Side-chain chemistry at an antibody interface with an actinomycete aminotransferase

The site on this Actinomycetes aminotransferase posed a mixed chemical problem. Its helices exposed nonpolar side chains beside acidic and basic ones, next to a polar loop, so an antibody Fv had to cover hydrophobic surface without stranding charges. Nothing was assayed; all structures and effects on binding were model predictions.

The target sequence, possibly a single domain, was: MIEIDSRGSKCPQPIIDLAQGLLRNPAEVEFRLLSDDVATWSDLTAWSRMTGHQVTASTPATFLIRRVRN

The starting Fv was: VH: QVQLVQSGAEVKKPGSSVKVSCKASGYNFNLSVINWVRQAPGQGLEWIGQIVNFKGRTNYNAKFQGRVTITVDKSTTTAYMELSSLRSEDTAVYFCAGLSLEELEYDGYYWGQGTTVTVSS VL: DIQMTQSPSSLSASVGDRVTITCKASQDIRNKLAWYQQKPGKAPKFLIYYANFLDWGVPDRFSGSGSGTDFTLTISSLQPEDFATYFCQQSRSNSITFGQGTKLEIK

Co-folded model of the target and the binder:
Amino acid sequence: MIEIDSRGSKCPQPIIDLAQGLLRNPAEVEFRLLSDDVATWSDLTAWSRMTGHQVTASTPATFLIRRVRN
Amino acid sequence: QVQLVQSGAEVKKPGSSVKVSCKASGYNFNLSVINWVRQAPGQGLEWIGQIVNFKGRTNYNAKFQGRVTITVDKSTTTAYMELSSLRSEDTAVYFCAGLSLEELEYDGYYWGQGTTVTVSS
Amino acid sequence: DIQMTQSPSSLSASVGDRVTITCKASQDIRNKLAWYQQKPGKAPKFLIYYANFLDWGVPDRFSGSGSGTDFTLTISSLQPEDFATYFCQQSRSNSITFGQGTKLEIK
């Protein structure tokens, strides 16, 4: 599992950091995003619908991402 | 081959508006962020604002809040930046810079060629 | 807003010299710093992201270091094509800010 720490950043930066993490770790399936911006879940959900990757809110500041390969 | 192609140079009078276009190709426009940045002659880079295409949300530099509107046309994969109530200090080269969130390349943002806007009477 | 201050504002150096440019943030930005190169009449070119990762195709004579508030761009052996203005940029906040730039003159 790769952890991406975007706390203190405001959207869209946490989603940019996540996308970069996916690009740099092509073999990894599970990612943890740390983000304390209130917009992150809404942005992440929209990103999930468009990419097909799965997202789950674990805590208010912690999100789990599972890469879905086509 | 990612490209951002901007509209041509503009000469404007104080008090008018300008709308600069930025046509994107070669990447997933709908899953992207488009930034607008300007550079006055001999000066540094100044961020104007952005549009988060997959949400339709804009974020503006407070300096420009109330004078700038950033929009997109998804059918033509074109972003627009409109700046109103122009004054001489708005004379600059205006750049668009795009970033795809589906496939993020190491060269970061893809930049347009720039659009010179001159504000003079 | 997070202010970015570059030093020096300009410098002259000879081909083959080691050149160092610094960038200071007004508050902690962790590693959310990018470096750009801009030649006259051109759009900025991305060099380094996350403080020390070289972008694709950037020569390995370029390197970046630092975290928190203090960051450094180094050119280990200056080439004629490196004449340009260099900018740092923070991406910690959604109000993106740039350093004022460092003009590098080859002499």

Numbering runs sequentially along each chain. Antibody residues are labelled heavy or light, and all others belong to the target. Each variant was built on, and compared with, the best design to that point, called the template.

1. With lysine in place of heavy Tyr106 and serine in place of light Arg30, the interface was predicted to bind better. Arg30, in light CDR1, had formed a salt bridge with Asp5 but lay near the like-charged Arg7; serine gave up both. Heavy position 106 stayed peripheral, while light Lys32 and light Ser91 gained contact with Gln13. Relief of repulsion may have contributed. Both swaps entered the template.

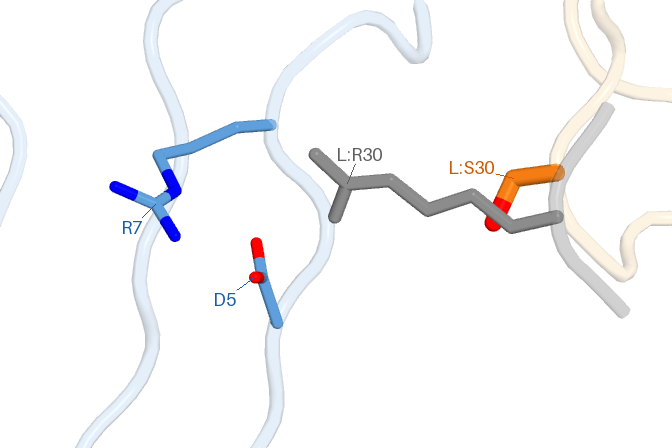
Serine in place of light Arg30 near Asp5 and Arg7, with the old side chain gray, the new one orange and target residues blue. Throughout, dashed lines are the polar contacts of just the one model drawn; the text counts only contacts that most of the models share.

2. Serine in place of heavy Leu101, with tryptophan in place of light Tyr50, looked like a downgrade in silico. Serine kept the CDR3 backbone hydrogen bond to Trp47 but lost leucine's packing against Ile16 and Ala19. Tryptophan retained tyrosine's contacts and added a hydrogen bond to Gln20, leaving lost nonpolar contact the likelier cause.

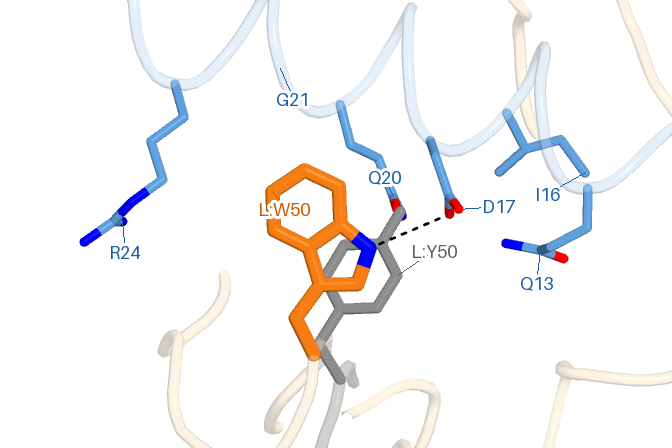
Tryptophan in place of light Tyr50, with Asp17, Gln20 and Arg24.

3. With tyrosine in place of heavy Arg57, glycine in place of heavy Leu99 and asparagine in place of heavy Leu101, predicted engagement faded sharply. Removing both leucines withdrew their cover from Ile16 and Ala19, and the salt bridge to Asp43 became a neutral hydrogen bond. Either loss could have been costly.

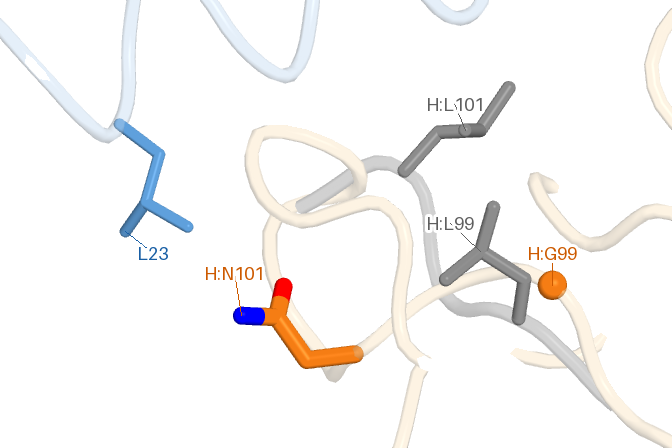
Asparagine and glycine in place of heavy Leu101 and Leu99 near Leu23, with the old binder laid onto the new pose.

4. On this prediction, serines in place of heavy Glu105 and Asp107, with tyrosine in place of light Phe53, would leave binding no different. Heavy position 105 only grazed Leu23, and heavy position 107 bonded to Gln20 through its backbone, which serine preserved. The tyrosine met Arg24 without evident benefit. The template stood.

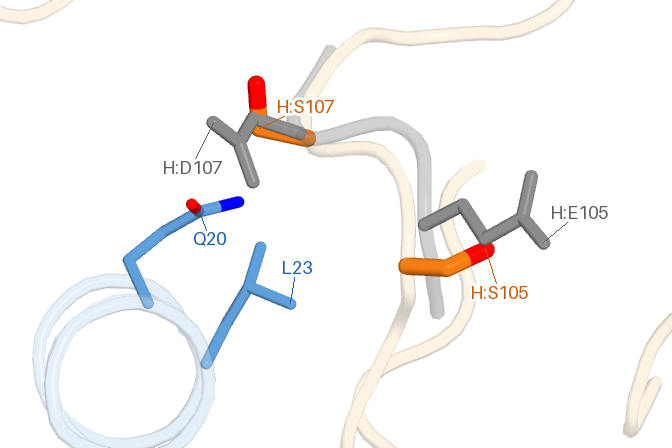
Serines in place of heavy Asp107 and Glu105, with Gln20 and Leu23.

5. With asparagine in place of heavy Lys55 and leucine in place of heavy Asp107, modelled binding appeared unaffected. In heavy CDR2, a hydrogen bond to Ser42 was traded for one to Asp43, while leucine added packing on Gln20. Neither swap was kept.

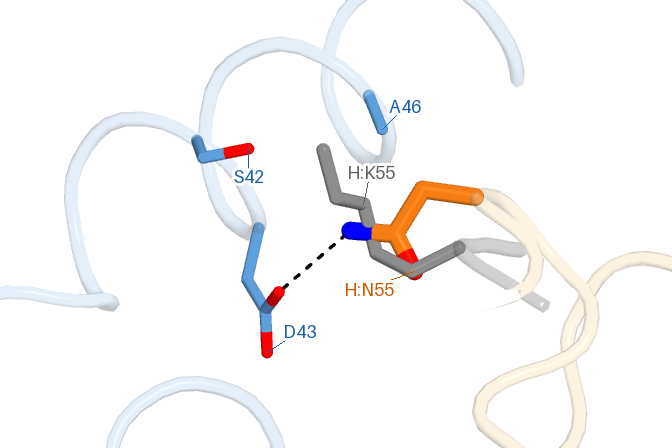
Asparagine in place of heavy Lys55, with Ser42, Asp43 and Ala46.

6. The variant with glutamine in place of heavy Asn59 and aspartate in place of heavy Tyr109 was predicted to bind no differently. The asparagine had only brushed Cys11 and Pro12, and the tyrosine Ile16, so little was forfeited when their replacements made no lasting contact.

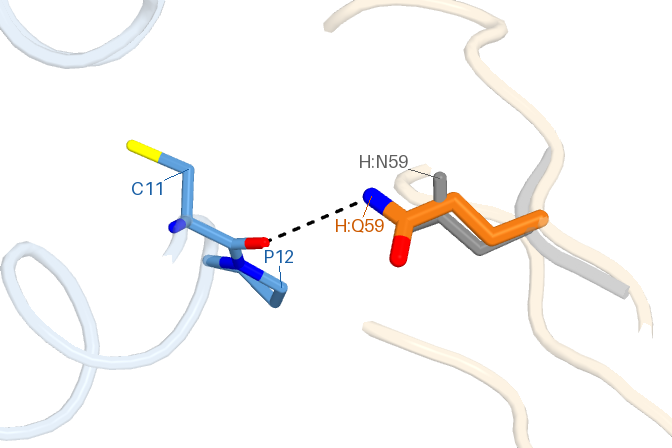
Glutamine in place of heavy Asn59, with Cys11 and Pro12.

7. Threonine in place of heavy Leu99, with tryptophans in place of heavy Asp107 and light Tyr49, looked like a wash in silico. Threonine scarcely reached Ile16, the heavy tryptophan lay against Gln20 and Arg24, and the light one, in the framework, made no stable contact. Gains and losses may have cancelled.

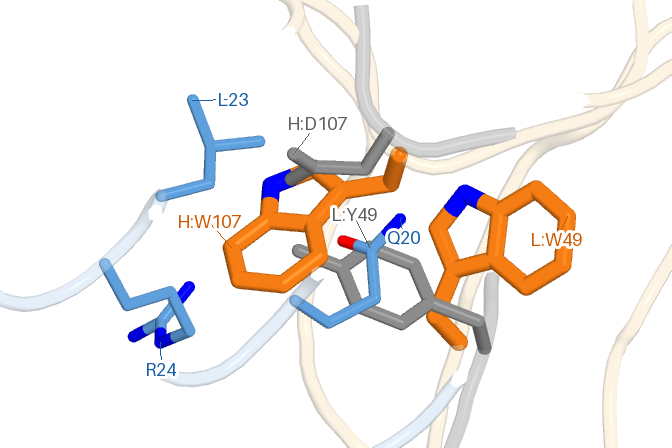
Tryptophans in place of heavy Asp107 and light Tyr49, with Gln20, Leu23 and Arg24.

8. With leucine in place of heavy Val52, serine in place of heavy Glu103 and glycine in place of heavy Asp107, predicted engagement intensified. Leucine still packed on Pro12, glycine kept the backbone bond to Gln20, and heavy Val33 newly reached Ile16. Serine, however, surrendered a salt bridge to Arg67 and packing on Leu22 and Leu23, so the contacts did not readily explain the gain. All three swaps were carried forward.

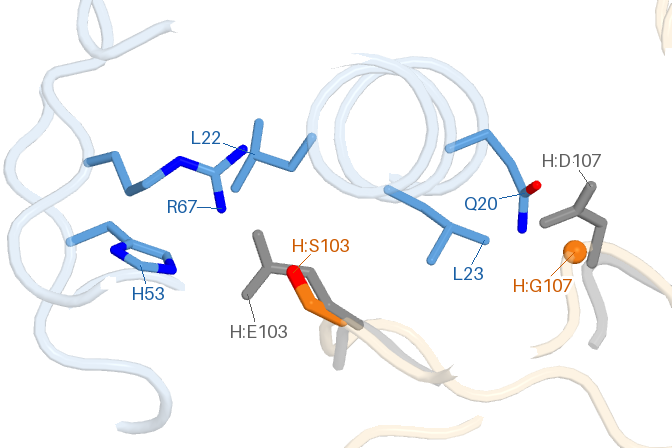
Serine and glycine in place of heavy Glu103 and Asp107, with Gln20, Leu22, Leu23 and Arg67.

9. On this prediction, proline in place of heavy Ser103, arginine in place of light Ser30 and tyrosine in place of light Lys32 would make binding stronger. Proline set a nonpolar ring against Ala19 and Leu23. Tyrosine exchanged lysine's salt bridge to Asp17 for a hydrogen bond and packed on Gln13 and Asp17. The restored arginine now bonded to the backbone of Asp5 and Arg7, suggesting that its value depended on its surroundings. The three jointly formed the new template.

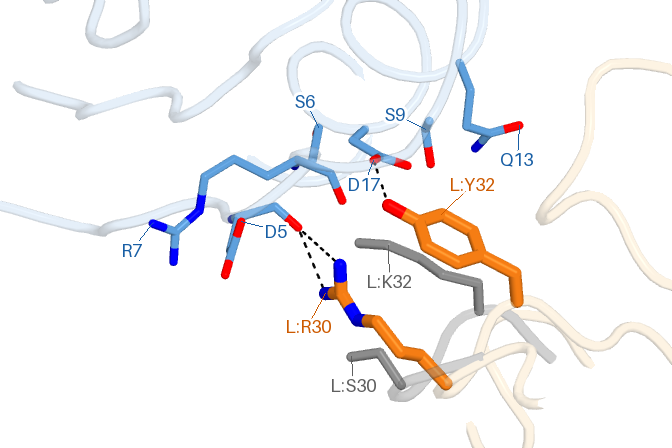
Tyrosine and arginine in place of light Lys32 and Ser30, with Asp5, Arg7, Gln13 and Asp17.

10. With leucine in place of heavy Lys55, methionine in place of heavy Pro103 and asparagine in place of light Tyr49, modelled binding appeared greatly diminished. Leucine could not hydrogen-bond to Ser42, and methionine lost Ala19, although asparagine bonded to Gln20. Heavy Val33 and Leu99 also came away from Pro12 and Ile16, respectively, suggesting wider disturbance of the nonpolar contacts.

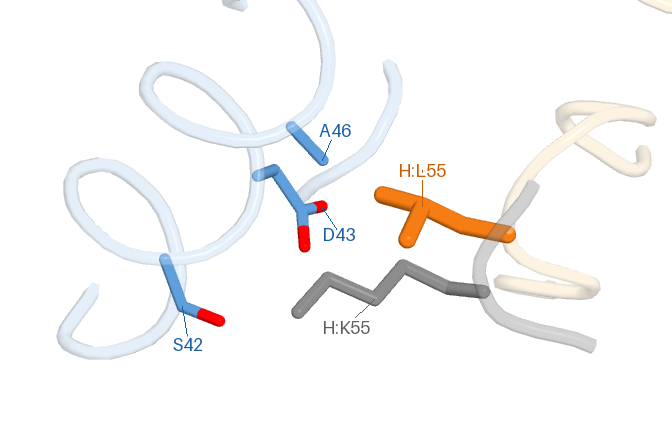
Leucine in place of heavy Lys55, with Ser42, Asp43 and Ala46.

11. With alanine in place of heavy Lys55 and tyrosines in place of light Phe53 and Asn94, the interface was predicted to bind no differently. The tyrosines maintained packing on Arg24 and Lys10. Alanine abandoned the Ser42 hydrogen bond, which therefore seemed dispensable and unlikely by itself to explain the previous decline.

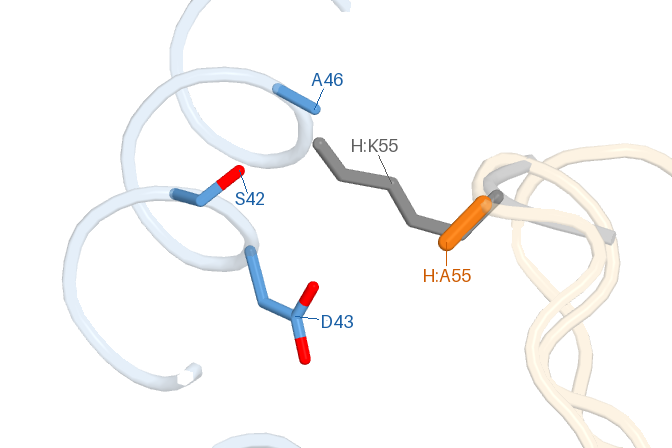
Alanine in place of heavy Lys55, with Ser42, Asp43 and Ala46.

12. Methionine in place of heavy Leu99, with phenylalanine in place of light Ser91, came out level in silico. Methionine, similarly hydrophobic, still covered Ile16. Phenylalanine added packing on Gln13, but hydrogen bonds to Gln20 and Arg7 lapsed elsewhere. The template was retained.

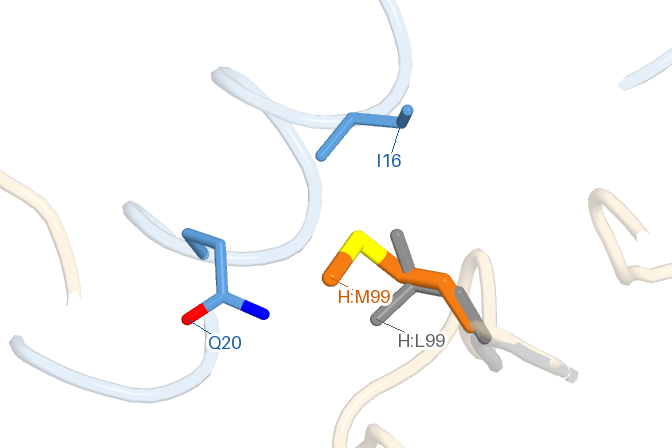
Methionine in place of heavy Leu99, with Ile16 and Gln20.

13. With tyrosine in place of heavy Asn30, valine in place of heavy Leu104 and phenylalanine in place of light Tyr32, predicted engagement remained steady. The heavy positions kept their contact with Met50 and marginal approach to Leu23. Phenylalanine lost the hydrogen bond to Asp17 but preserved the packing, suggesting that the ring mattered more than the hydroxyl.

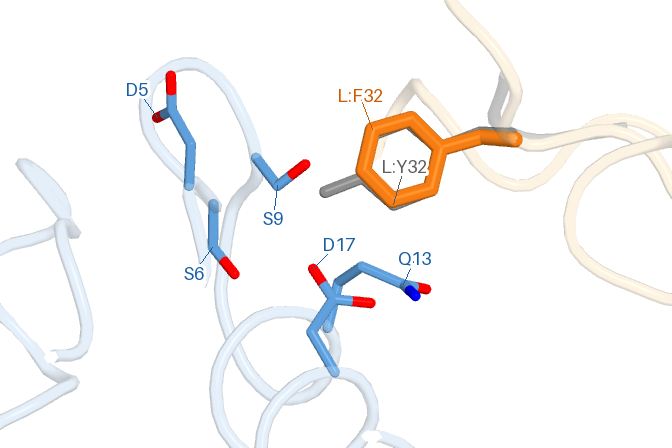
Phenylalanine in place of light Tyr32, with Gln13 and Asp17.

14. On this prediction, alanine in place of heavy Lys55, serine in place of heavy Gly107 and tyrosine in place of light Phe53 would leave binding unchanged. The Ser42 bond again seemed expendable, while the backbone bond to Gln20 and ring contact with Arg24 persisted.

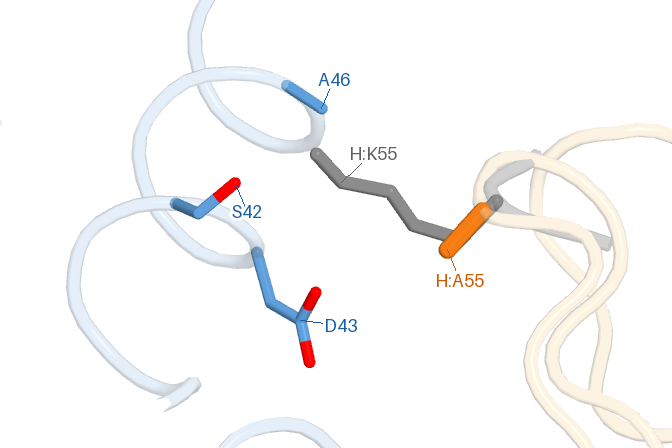
Alanine in place of heavy Lys55 beside Ser42, Asp43 and Ala46.

15. With threonine in place of heavy Val33, isoleucine in place of light Tyr49 and leucine in place of light Phe53, modelled binding appeared unaffected. Threonine held Pro12 but lost Ile16. Isoleucine packed on Gln20 and leucine on Arg24, so this edge apparently did not require aromatic rings at either position.

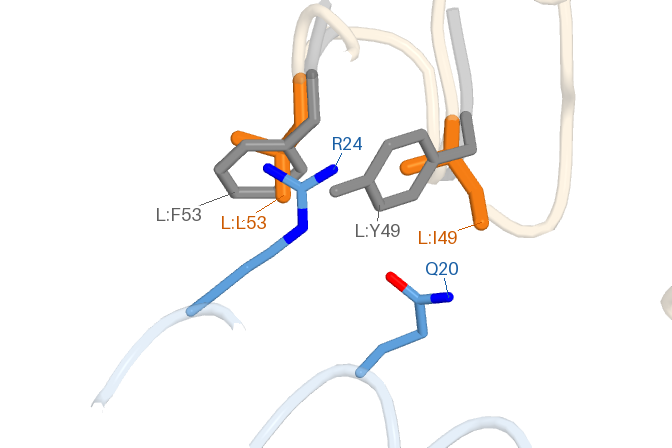
Isoleucine and leucine in place of light Tyr49 and Phe53, with Gln20 and Arg24.

16. The variant with leucine in place of heavy Asn59, threonine in place of heavy Leu101 and isoleucine in place of heavy Pro103 was predicted to bind worse. A hydrogen bond that the asparagine now made to the Cys11 backbone disappeared. Threonine kept Ile15 but lost Ile16, and isoleucine shifted from Ala19 toward Leu22, plausibly leaving the helix less well covered.

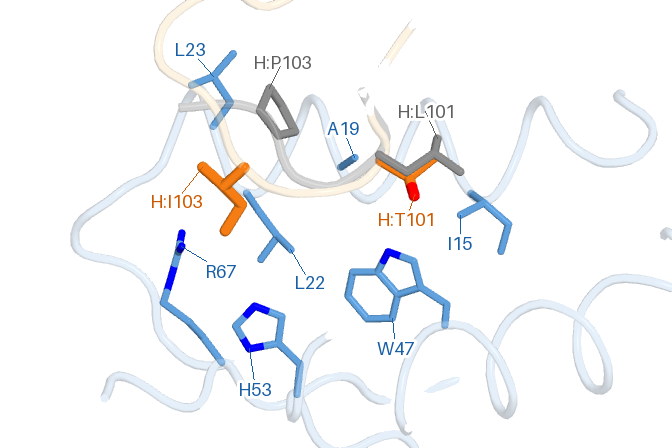
Threonine and isoleucine in place of heavy Leu101 and Pro103, with Ile15, Ala19, Leu22 and Leu23.

17. Isoleucine in place of heavy Leu99, proline in place of heavy Leu101 and glycine in place of light Tyr49 looked like a severe downgrade in silico. Isoleucine retained Ile16, but proline, which lacks an amide hydrogen, lost both Ile16 and the backbone bond to Trp47. Glycine removed little direct contact, though it may have deprived neighbouring loops of support.

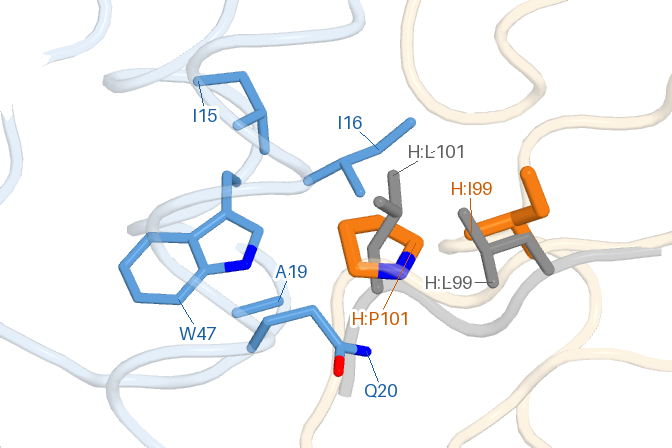
Proline and isoleucine in place of heavy Leu101 and Leu99, with Ile15, Ile16 and Trp47.

The ninth variant was the best overall, with a confidently modelled interface and predicted binding far better than the start. It differed from the starting Fv by heavy Leu52, Pro103, Lys106 and Gly107 and light Tyr32.

Its sequence was: VH: QVQLVQSGAEVKKPGSSVKVSCKASGYNFNLSVINWVRQAPGQGLEWIGQILNFKGRTNYNAKFQGRVTITVDKSTTTAYMELSSLRSEDTAVYFCAGLSLEPLEKGGYYWGQGTTVTVSS VL: DIQMTQSPSSLSASVGDRVTITCKASQDIRNYLAWYQQKPGKAPKFLIYYANFLDWGVPDRFSGSGSGTDFTLTISSLQPEDFATYFCQQSRSNSITFGQGTKLEIK

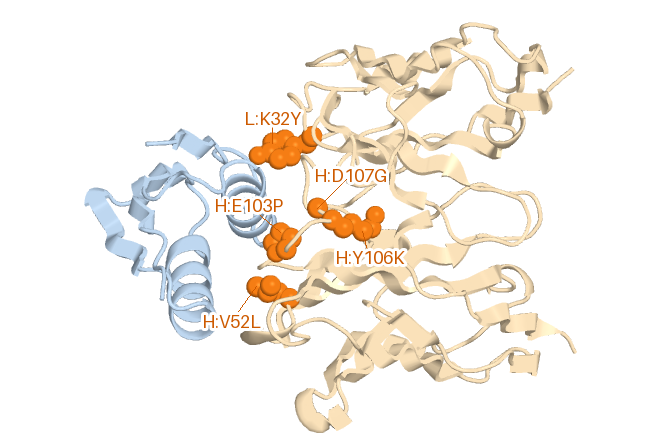
The final complex, with the target pale blue, the binder pale orange and side chains differing from the start as orange spheres.

Taken together, the predictions favored nonpolar cover of the helix from Pro12 to Leu23: heavy Val33 and Leu52 on Pro12, leucine or methionine at heavy 99 on Ile16, heavy Leu101 on Ile15 and Ile16, and heavy Pro103 on Ala19 and Leu23. Heavy Phe54 covered Trp47 and Met50. Around this centre, the best design paired heavy Arg57 with Asp43, set rings at light 32 and 50 against Gln13, Asp17 and Gln20, and bonded light Arg30 and Arg92 to the target backbone around Arg7. Heavy 107 and light 53 accepted varied side chains, and heavy 55 tolerated alanine or asparagine.

The predictions most consistently disfavored polar residues or proline in place of heavy Leu101. Larger side chains in place of heavy Pro103, and glycine or asparagine at light 49, also accompanied losses. Because swaps always came in groups, each of these preferences remained an inference.